# Mutating a nanobody against a bacterial PDZ domain-containing protein

The target, a bacterial PDZ domain-containing protein: MAIAVDKLSAKPEFTKIVAQSNEGKSMGSVKVYVGTIPDYSYSGSGMKISGVKEGGPAEKGGLKAEDIIIKFGENEVKDIYGYMYAMSGYKPGDEVVVIVLRNNEEVPLNITLGSR

The starting nanobody, numbered sequentially along its chain: QVQLQESGGGLVQAGGSLRLSCTTSGLTFGLMSLSWFRQAPGEEREFVGAIEMIEDYTDYADSVKGRFTISRDNAKNTFYLQMNSLKTEDTAVYYCAANVRPRNPRTGDADYWGQGTQVTVSS

Here is the predicted structure of the unmutated complex.
């Protein structure tokens, strides 16, 4: 039995990211691994995480549960789509400064990106 | 029109293995996650595992962790559920489900669902 979803109108941001720019970054793949676990219940600006994968770049770089990612390198992060877009501009081994809100303060973290 | 088609179900002896496929079509928006759920007769549908596109990250229910593996073949628009060391309690109809927006893949409210494929594990 197929169950149809009857409402997709709330996806203009997803459609924009999926359509992707014709620039080189839009070649369709994110190659880096950070190891964040998104908090899908969060609806504010940024990408809130519920945790990090053990042993991954996020953990080693000091990301923690409840952090809200607001900047990834040179890119502002306003939602999960912005986070995915930002990652697409990097390659494994790059070091990136990630800015999170933690206890309502901006905290810069150095993250060495892994491979997918 | 988004369509998800499961295949690969059947009868298998306990301790055996089976690989399910989920072929996707019509995903004009792109895919955020692909999940597997299962439902035994008289029971609620339960989460089996998922692959999430944000980190190419897989997650599994505790009851199948270490025995089941999700993988994908992008050239064929197909996702697989490799099921090893099968037990009689794995008997169920297995469904694939897709999210095209950010959503917890463990919840049973995915954007699109397949029709299911029967897996029967005999002792």
């Amino acid at each position: 039995m197929a169950i149809a979803v009857d409402k997709l109108s709330a996806k203009p941001e997803f459609t924009k990211i999926v359509a992707q720019s014709n620039e080189g970054k839009s070649m369709g793949s994110v190659k880096v691994y950070v190891g964040t676990i998104p908090d899908y219940s969060y609806s504010g600006s940024g990408m809130k995480i519920s945790g990090v994968k053990e042993g991954g770049p996020a953990e080693k770089g000091g990301l923690k549960a409840e952090d809200i990612i607001i900047k990834f390198g040179e890119n502002e992060v306003k939602d999960i789509y912005g986070y995915m877009y930002a990652m697409s501009g990097y390659k494994p081994g790059d070091e990136v400064v990630v800015i999170v809100l933690r206890n309502n303060e901006e905290v810069p973290l150095n993250i060495t990106l892994g491979s997918r | 029109q988004v369509q998800l088609q499961e295949s690969g179900g059947g009868l298998v002896q306990a301790g055996g293995s089976l690989r399910l496929s989920c072929t996707t079509s019509g995903l004009t928006f792109g895919l955020m996650s692909l999940s597997w759920f299962r439902q035994a007769p008289g029971e609620e549908r339960e989460f089996v595992g998922a692959i999430e596109m944000i980190e190419d990250y897989t997650d599994y229910a505790d009851s199948v962790k270490g025995r089941f593996t999700i993988s994908r073949d992008n050239a064929k628009n197909t996702f697989y559920l490799q099921m090893n060391s099968l037990k009689t309690e794995d008997t169920a109809v297995y469904y694939c489900a897709a999210n095209v927006r950010p959503r917890n893949p463990r919840t049973g409210d995915a954007d699109y669902w397949g029709q299911g494929t029967q897996v029967t594990v005999s002792s």

Every structure and outcome described here came from a model's prediction, not from an experiment.

## Round 1: V100T+R101P

The starting nanobody served as the template, and its CDR3 residues V100 and R101 both only grazed target Y81. Applied to this binder, V100T+R101P was predicted to be highly detrimental to binding. No reliable pose emerged. Such light contacts hardly explained the loss, though proline may have distorted the loop.

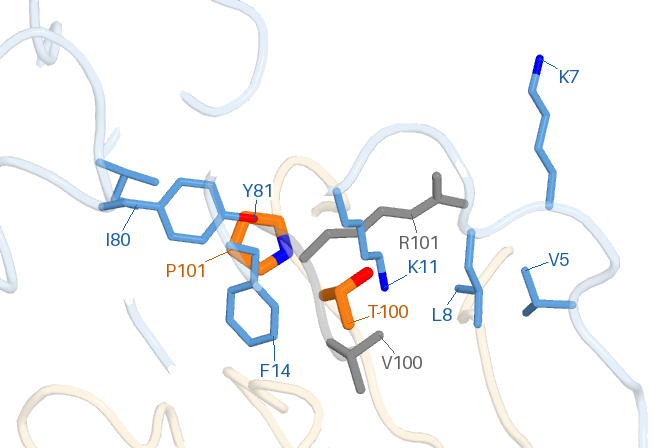
V100T+R101P laid onto the template's pose near target K7 and Y81, with old side chains gray, new ones orange and target residues blue. Each close-up shows one of several predicted models, with close polar atoms joined by dashes; the description keeps to bonds found in a majority of the models.

## Round 2: V100E+Y112S

Binder V100 brushed target Y81, while Y112, also in CDR3, had no lasting contact. Computed against the template, V100E+Y112S came out about level for binding and was not kept. In a shifted pose, E100 made a backbone hydrogen bond to target Y81 and binder Y57 engaged target T36. Binder N104 and P105 left target Y40, and binder E55 lost its bond to target Y83, so gains and losses may have cancelled.

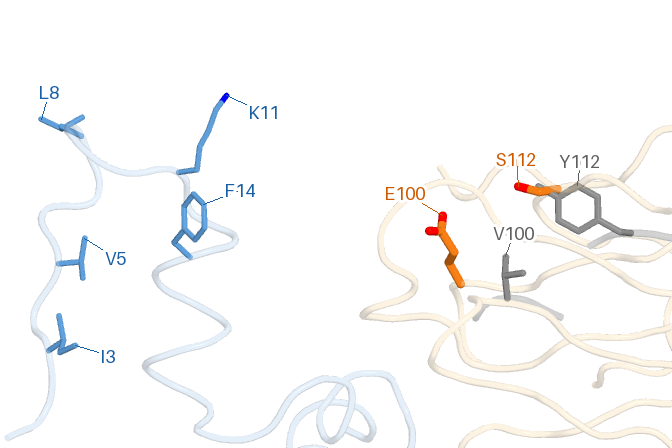
V100E+Y112S, with target V5, L8, K11 and F14.

## Round 3: M53Q+E55D

In CDR2, M53 made a backbone hydrogen bond to target R116. E55 lay against the target's Y33–G35 loop, hydrogen bonding to the backbone of V34, G35 and T36 and to the T36 and Y83 side chains.

With M53Q+E55D, the binder was predicted to bind more tightly, and it became the template. The pose moved: Q53 added a hydrogen bond to the backbone of target M27 and packed against target M84, while binder M32 reached target I80. The shorter D55 gave up the side-chain bonds but kept those to the target backbone. The new contacts perhaps outweighed those lost, but neither mutation could be credited alone.

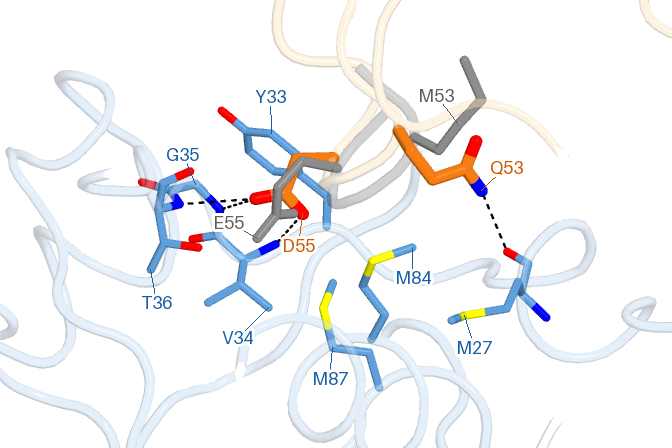
M53Q+E55D, with target M27, Y33–T36 and M84.

## Round 4: F29V+M32F+P102G

In CDR1, F29 made no persistent contact and M32 rested on target I80 and M84. P102 of CDR3 sat against target Y40, I80 and Y81. Carrying F29V+M32F+P102G, the binder was expected to attach far less firmly, and it had no credible pose. Glycine may have loosened CDR3 and removed its nonpolar contact, or a rigid phenylalanine may have fitted poorly where methionine could bend.

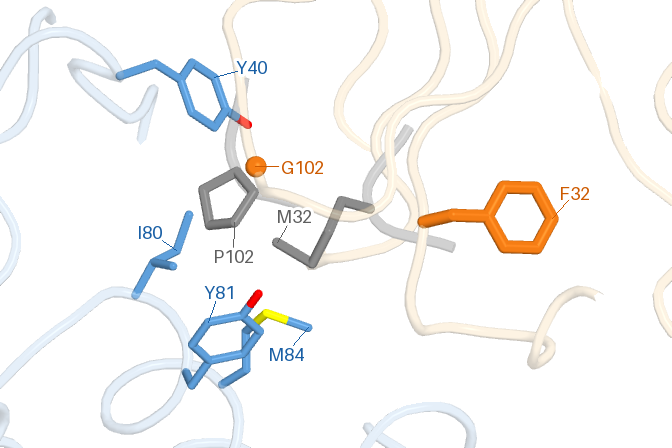
M32F and P102G laid onto the template's pose, with target Y40, I80, Y81 and M84.

## Round 5: V100L+N104D

Binder V100 skimmed target Y81, and binder N104 leaned on target Y40. In the model, V100L+N104D left binding essentially unchanged, and the template stayed. L100 remained at the fringe of Y81, while D104 kept only a faint contact with Y40. The packing of N104 therefore seemed to contribute little.

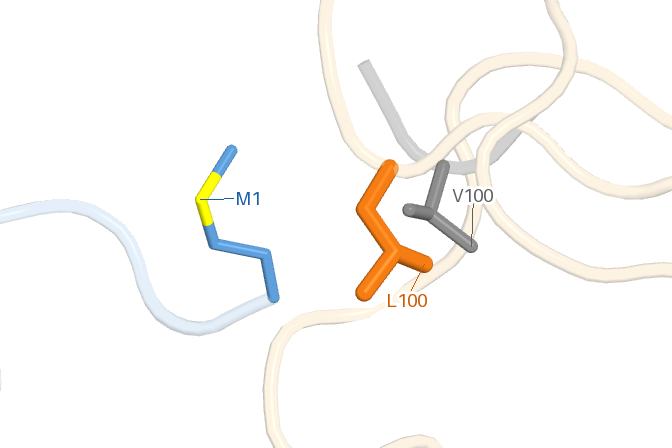
V100L, with target M1.

## Round 6: F29S+E52Y+N99D

Binder F29 and N99 had no stable contacts, whereas E52 of CDR2 touched and hydrogen bonded to target Y40. The predicted effect of F29S+E52Y+N99D on binding was favorable, and this variant became the template.

Y52 lay against target P38 and Y40, ring-shaped residues that suit an aromatic partner. As the pose adjusted, binder M32 gained packing and a backbone hydrogen bond with Y40, although binder P105 lost touch with it. S29 and D99 made no steady contact, which suggested tyrosine as the contributor without isolating it.

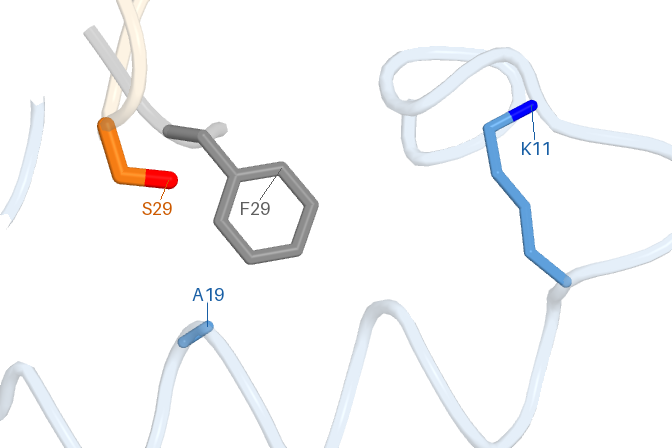
F29S, with target K11 and A19.

## Round 7: Y57E+R101G

Binder Y57 now rested on target I37, and binder R101 lay against the like-charged target K7. Applied to the template, Y57E+R101G was predicted to be severely detrimental to binding. The model found no convincing pose. Any relief of charge repulsion may have been outweighed by placing a carboxylate against nonpolar I37, or by making CDR3 more flexible.

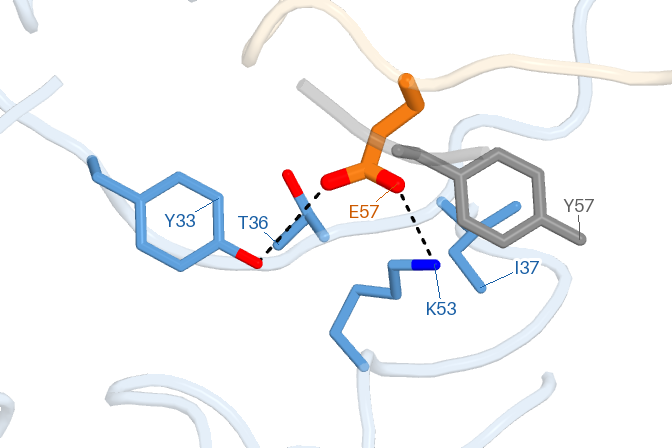
Y57E, with target T36, I37 and K53.

## Round 8: D55W

Binder D55 nestled against target Y33–G35 and hydrogen bonded to the V34–T36 backbone and the T36 side chain. Computed against the template, D55W was strongly negative for binding, with no dependable pose. A carboxylate can accept hydrogen bonds from a run of backbone NH groups. Tryptophan cannot, and it was probably too bulky for this loop as well.

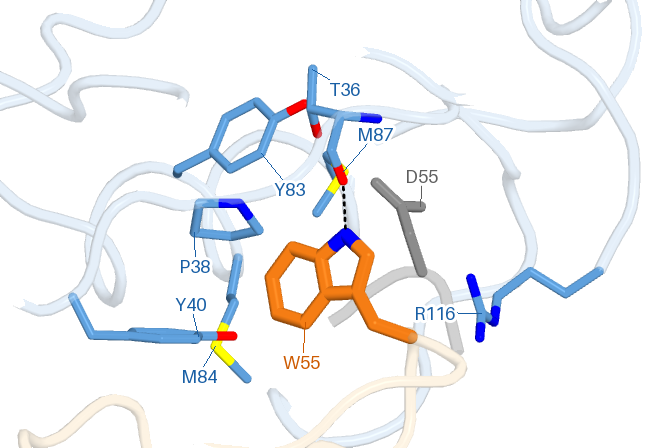
D55W, with target T36, P38, Y40 and Y83.

## Round 9: Y52K+D55L

Binder Y52 covered target P38 and Y40, and binder D55 held the target's V34–T36 backbone. With Y52K+D55L, the binder appeared in the model to bind much less tightly, and it could not be placed reliably. Leucine is close to aspartate in shape but has no hydrogen-bond acceptor in its side chain, and lysine offers no ring. Either could have been responsible.

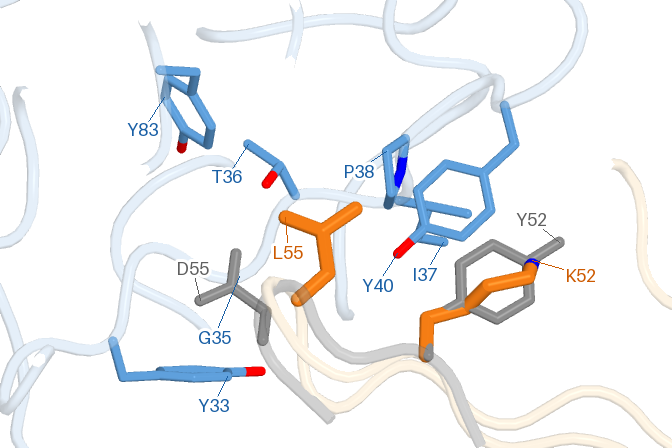
Y52K+D55L laid onto the template's pose, with target G35, T36, P38 and Y40.

## Round 10: Y52M

This round changed only binder Y52, the partner of target P38 and Y40. Carrying Y52M, the binder was expected to attach much less firmly. No trustworthy pose was found. A flexible, nonpolar side chain was apparently no substitute for tyrosine's flat ring and polar tip.

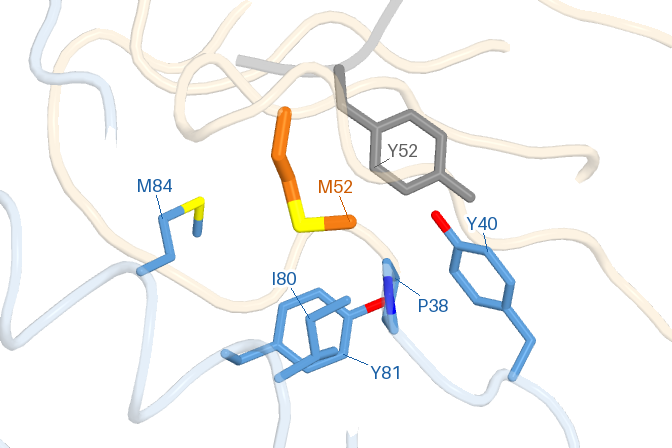
Y52M, with target P38, Y40 and I80.

## Round 11: Y52E

Binder Y52, packed against target P38 and Y40, was returned to its original glutamate. Y52E weakened predicted binding and was set aside. E52 regained its hydrogen bond to Y40 but did not pack on P38, and in the altered pose binder M32 lost its hold on Y40. This reversal isolated a benefit of tyrosine, which probably included seating M32.

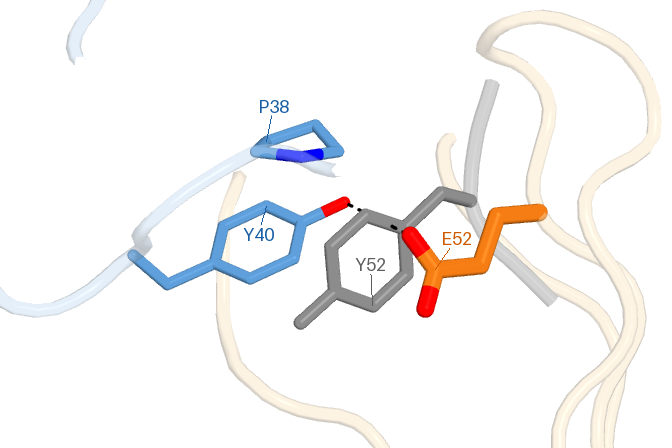
Y52E, with target P38 and Y40.

## Round 12: M32I+I54Q+V100E

Binder M32 contacted target Y40, I80, Y81 and M84, and binder I54 contacted target P38, I80, Y83 and M84. Both also made backbone hydrogen bonds to Y40, while binder V100 only brushed target K7 and Y81.

The modelled effect of M32I+I54Q+V100E on binding was very unfavorable, leaving no clear pose. V100E had been tolerated in round 2, so the other mutations were likelier causes. Glutamine brought a polar amide to a hydrophobic patch, and branched isoleucine may have lacked methionine's reach.

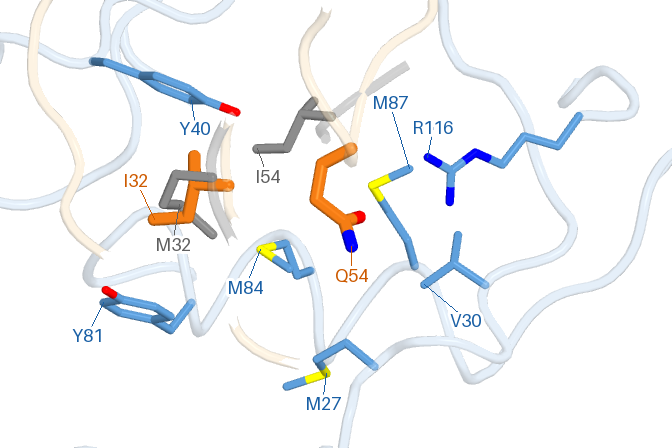
M32I and I54Q laid onto the template's pose, with target Y40, Y81, M84 and M87.

## Round 13: Y57I+R101S

Binder Y57 packed against target I37, and binder R101 against target K7. Applied to this binder, Y57I+R101S was predicted to be highly detrimental to binding, and no pose was well supported. Isoleucine kept position 57 nonpolar, so the ring itself may have mattered. As in round 7, however, a small residue at position 101 could equally have been the cause.

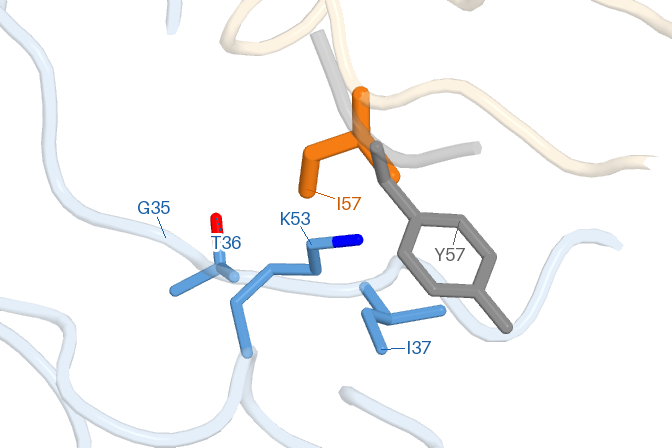
Y57I, with target T36, I37 and K53.

## Round 14: Y52F

This mutation removed just the hydroxyl from binder Y52, whose ring met target P38 and Y40. Computed against the template, Y52F was sharply negative for binding. The pose changed, and F52 retained Y40 but lost P38. Binder M32 came away from target Y40, and binder D55 no longer packed against target G35. The hydroxyl may have helped orient the ring, although no hydrogen bond from it to the target had been seen.

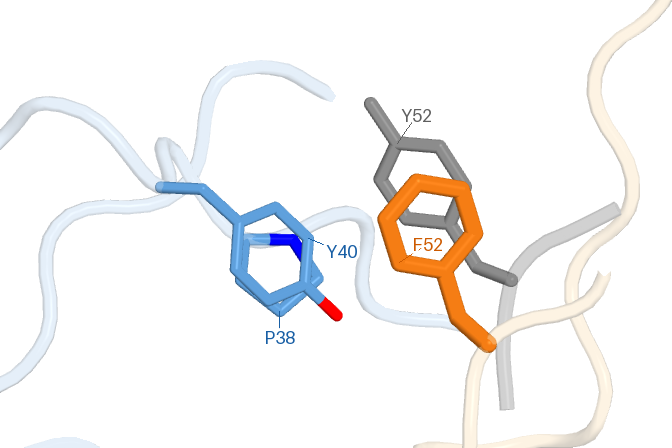
Y52F, with target P38 and Y40.

## Round 15: M32W+Q53D+D55S

Binder M32 spanned target Y40, I80, Y81 and M84, binder Q53 made backbone hydrogen bonds to target Y40 and R116, and binder D55 gripped the target's Y33–T36 segment. With M32W+Q53D+D55S, predicted binding was far weaker, and the binder had no settled pose. Tryptophan may have crowded the hydrophobic patch, and serine probably could not reproduce the carboxylate's bonds. The three effects could not be separated.

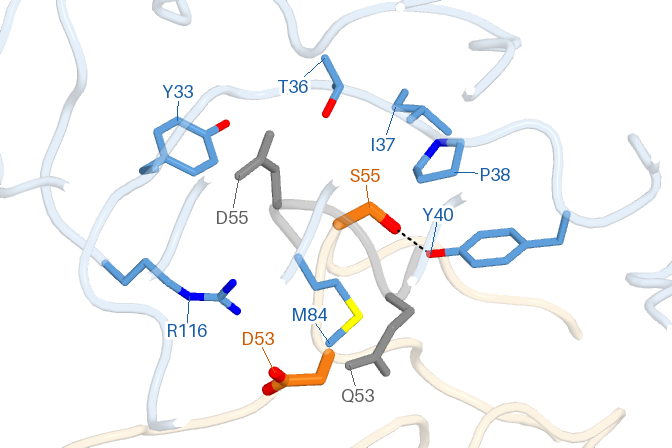
Q53D and D55S, with target Y33, T36, Y40 and R116.

## Round 16: Y52L+R101Y

Binder Y52 sat on target P38 and Y40, and binder R101 beside target K7. Carrying Y52L+R101Y, the binder was expected to attach far less firmly, with no reliable pose. Given the results with methionine and phenylalanine, leucine at position 52 could have sufficed to cause this, so little was learned about Y101.

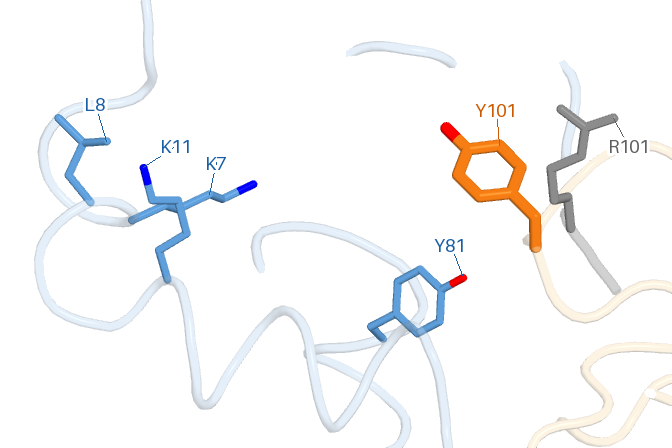
R101Y, with target K7, L8, K11 and Y81.

## Round 17: Y52S+D56T

Binder Y52 packed against target P38 and Y40, and binder D56 formed a salt bridge with target R116. Y52S+D56T greatly weakened computed binding. S52 scarcely reached Y40, and T56 replaced the salt bridge with a hydrogen bond. Binder M32 moved off target Y40 and I80 and onto target M27. A hydroxyl without the ring seemed insufficient, though the lost charge pair may have added to the cost.

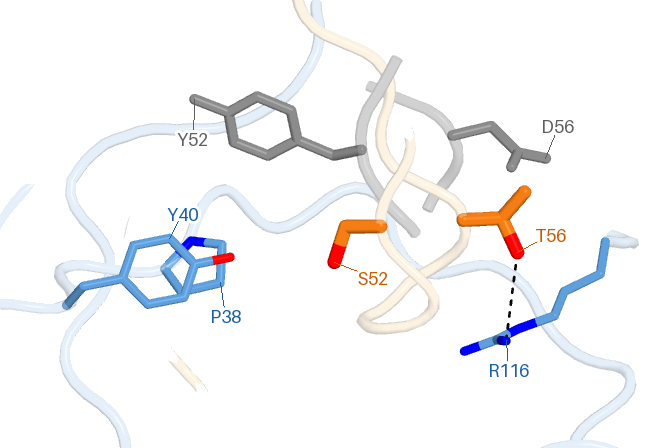
Y52S+D56T, with target P38, Y40 and R116.

## Round 18: R101Q

Binder R101 pressed against target K7, bringing two positive charges together. The predicted effect of R101Q on binding was favorable, and the variant became the template. Q101 no longer contacted K7 and only grazed target Y81, so the gain probably came from relieving repulsion. Proline, glycine, serine and tyrosine had also removed the charge, but always alongside another mutation that could have masked a benefit. Glutamine may also have suited the loop better.

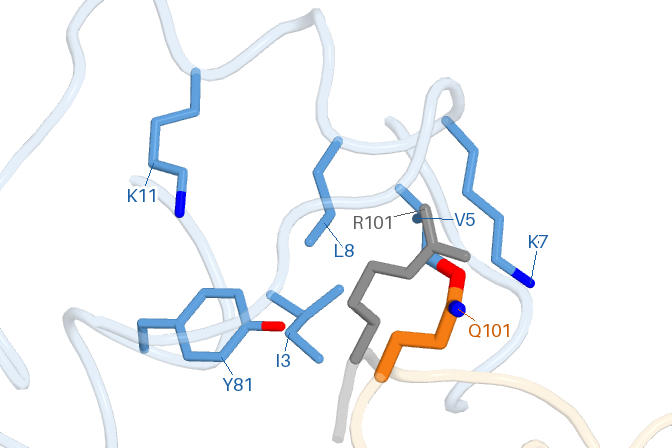
R101Q, with target K7, L8, K11 and Y81.

## Round 19: V100I

Binder V100 still made only glancing contact with target Y81. Applied to this binder, V100I was predicted to be roughly neutral for binding and was not adopted. I100 touched Y81 just as lightly, consistent with a peripheral position where glutamate and leucine had also been tolerated.

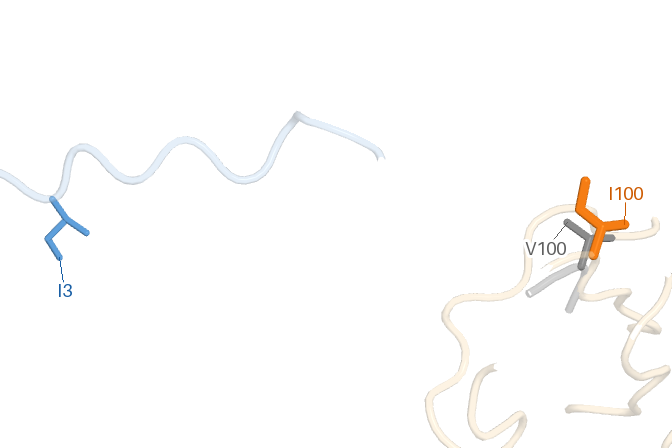
V100I, with target I3.

## The final design

The best design was the template from round 18, which carried F29S+E52Y+M53Q+E55D+N99D+R101Q. It was predicted to bind far better than the starting nanobody, with a confidently modelled interface.

Its sequence: QVQLQESGGGLVQAGGSLRLSCTTSGLTSGLMSLSWFRQAPGEEREFVGAIYQIDDYTDYADSVKGRFTISRDNAKNTFYLQMNSLKTEDTAVYYCAADVQPRNPRTGDADYWGQGTQVTVSS

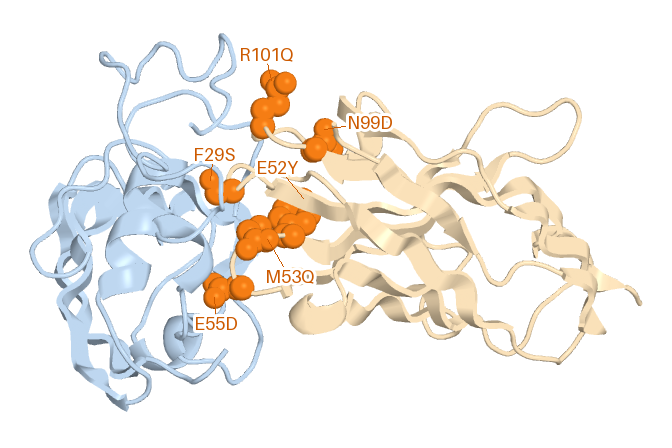
The whole final complex, with the target pale blue, the binder pale orange and side chains that differ from the start as orange spheres.

## What the predictions favored against this target

CDR2 carried most of the modelled interface. The predictions favored a small acidic side chain at binder position 55, hydrogen bonded to the target's V34–T36 backbone; glutamate made these bonds too. At binder position 52 they favored tyrosine against target P38 and Y40, and neither phenylalanine, methionine nor glutamate could match it.

The target's hydrophobic surface around Y40, I80, Y81, Y83 and M84 was covered by binder M32, I54 and P102. Around it, binder Q53 made backbone hydrogen bonds to target Y40 and R116, binder D56 paired with R116, and binder Y57 rested on target I37. The predictions favored keeping these residues, although each was changed only in combination with others.

Near target K7, neutral glutamine was preferred to arginine at binder position 101. A similar like-charge approach, between framework R72 and target R116, remained untested. Binder positions 100, 104 and 112 appeared tolerant but offered no gain. The changes to avoid, as modelled, were losing the carboxylate at binder position 55, giving up either the ring or the hydroxyl at 52, placing positive charge beside target K7 and, less certainly, adding bulk or polarity to the hydrophobic contacts.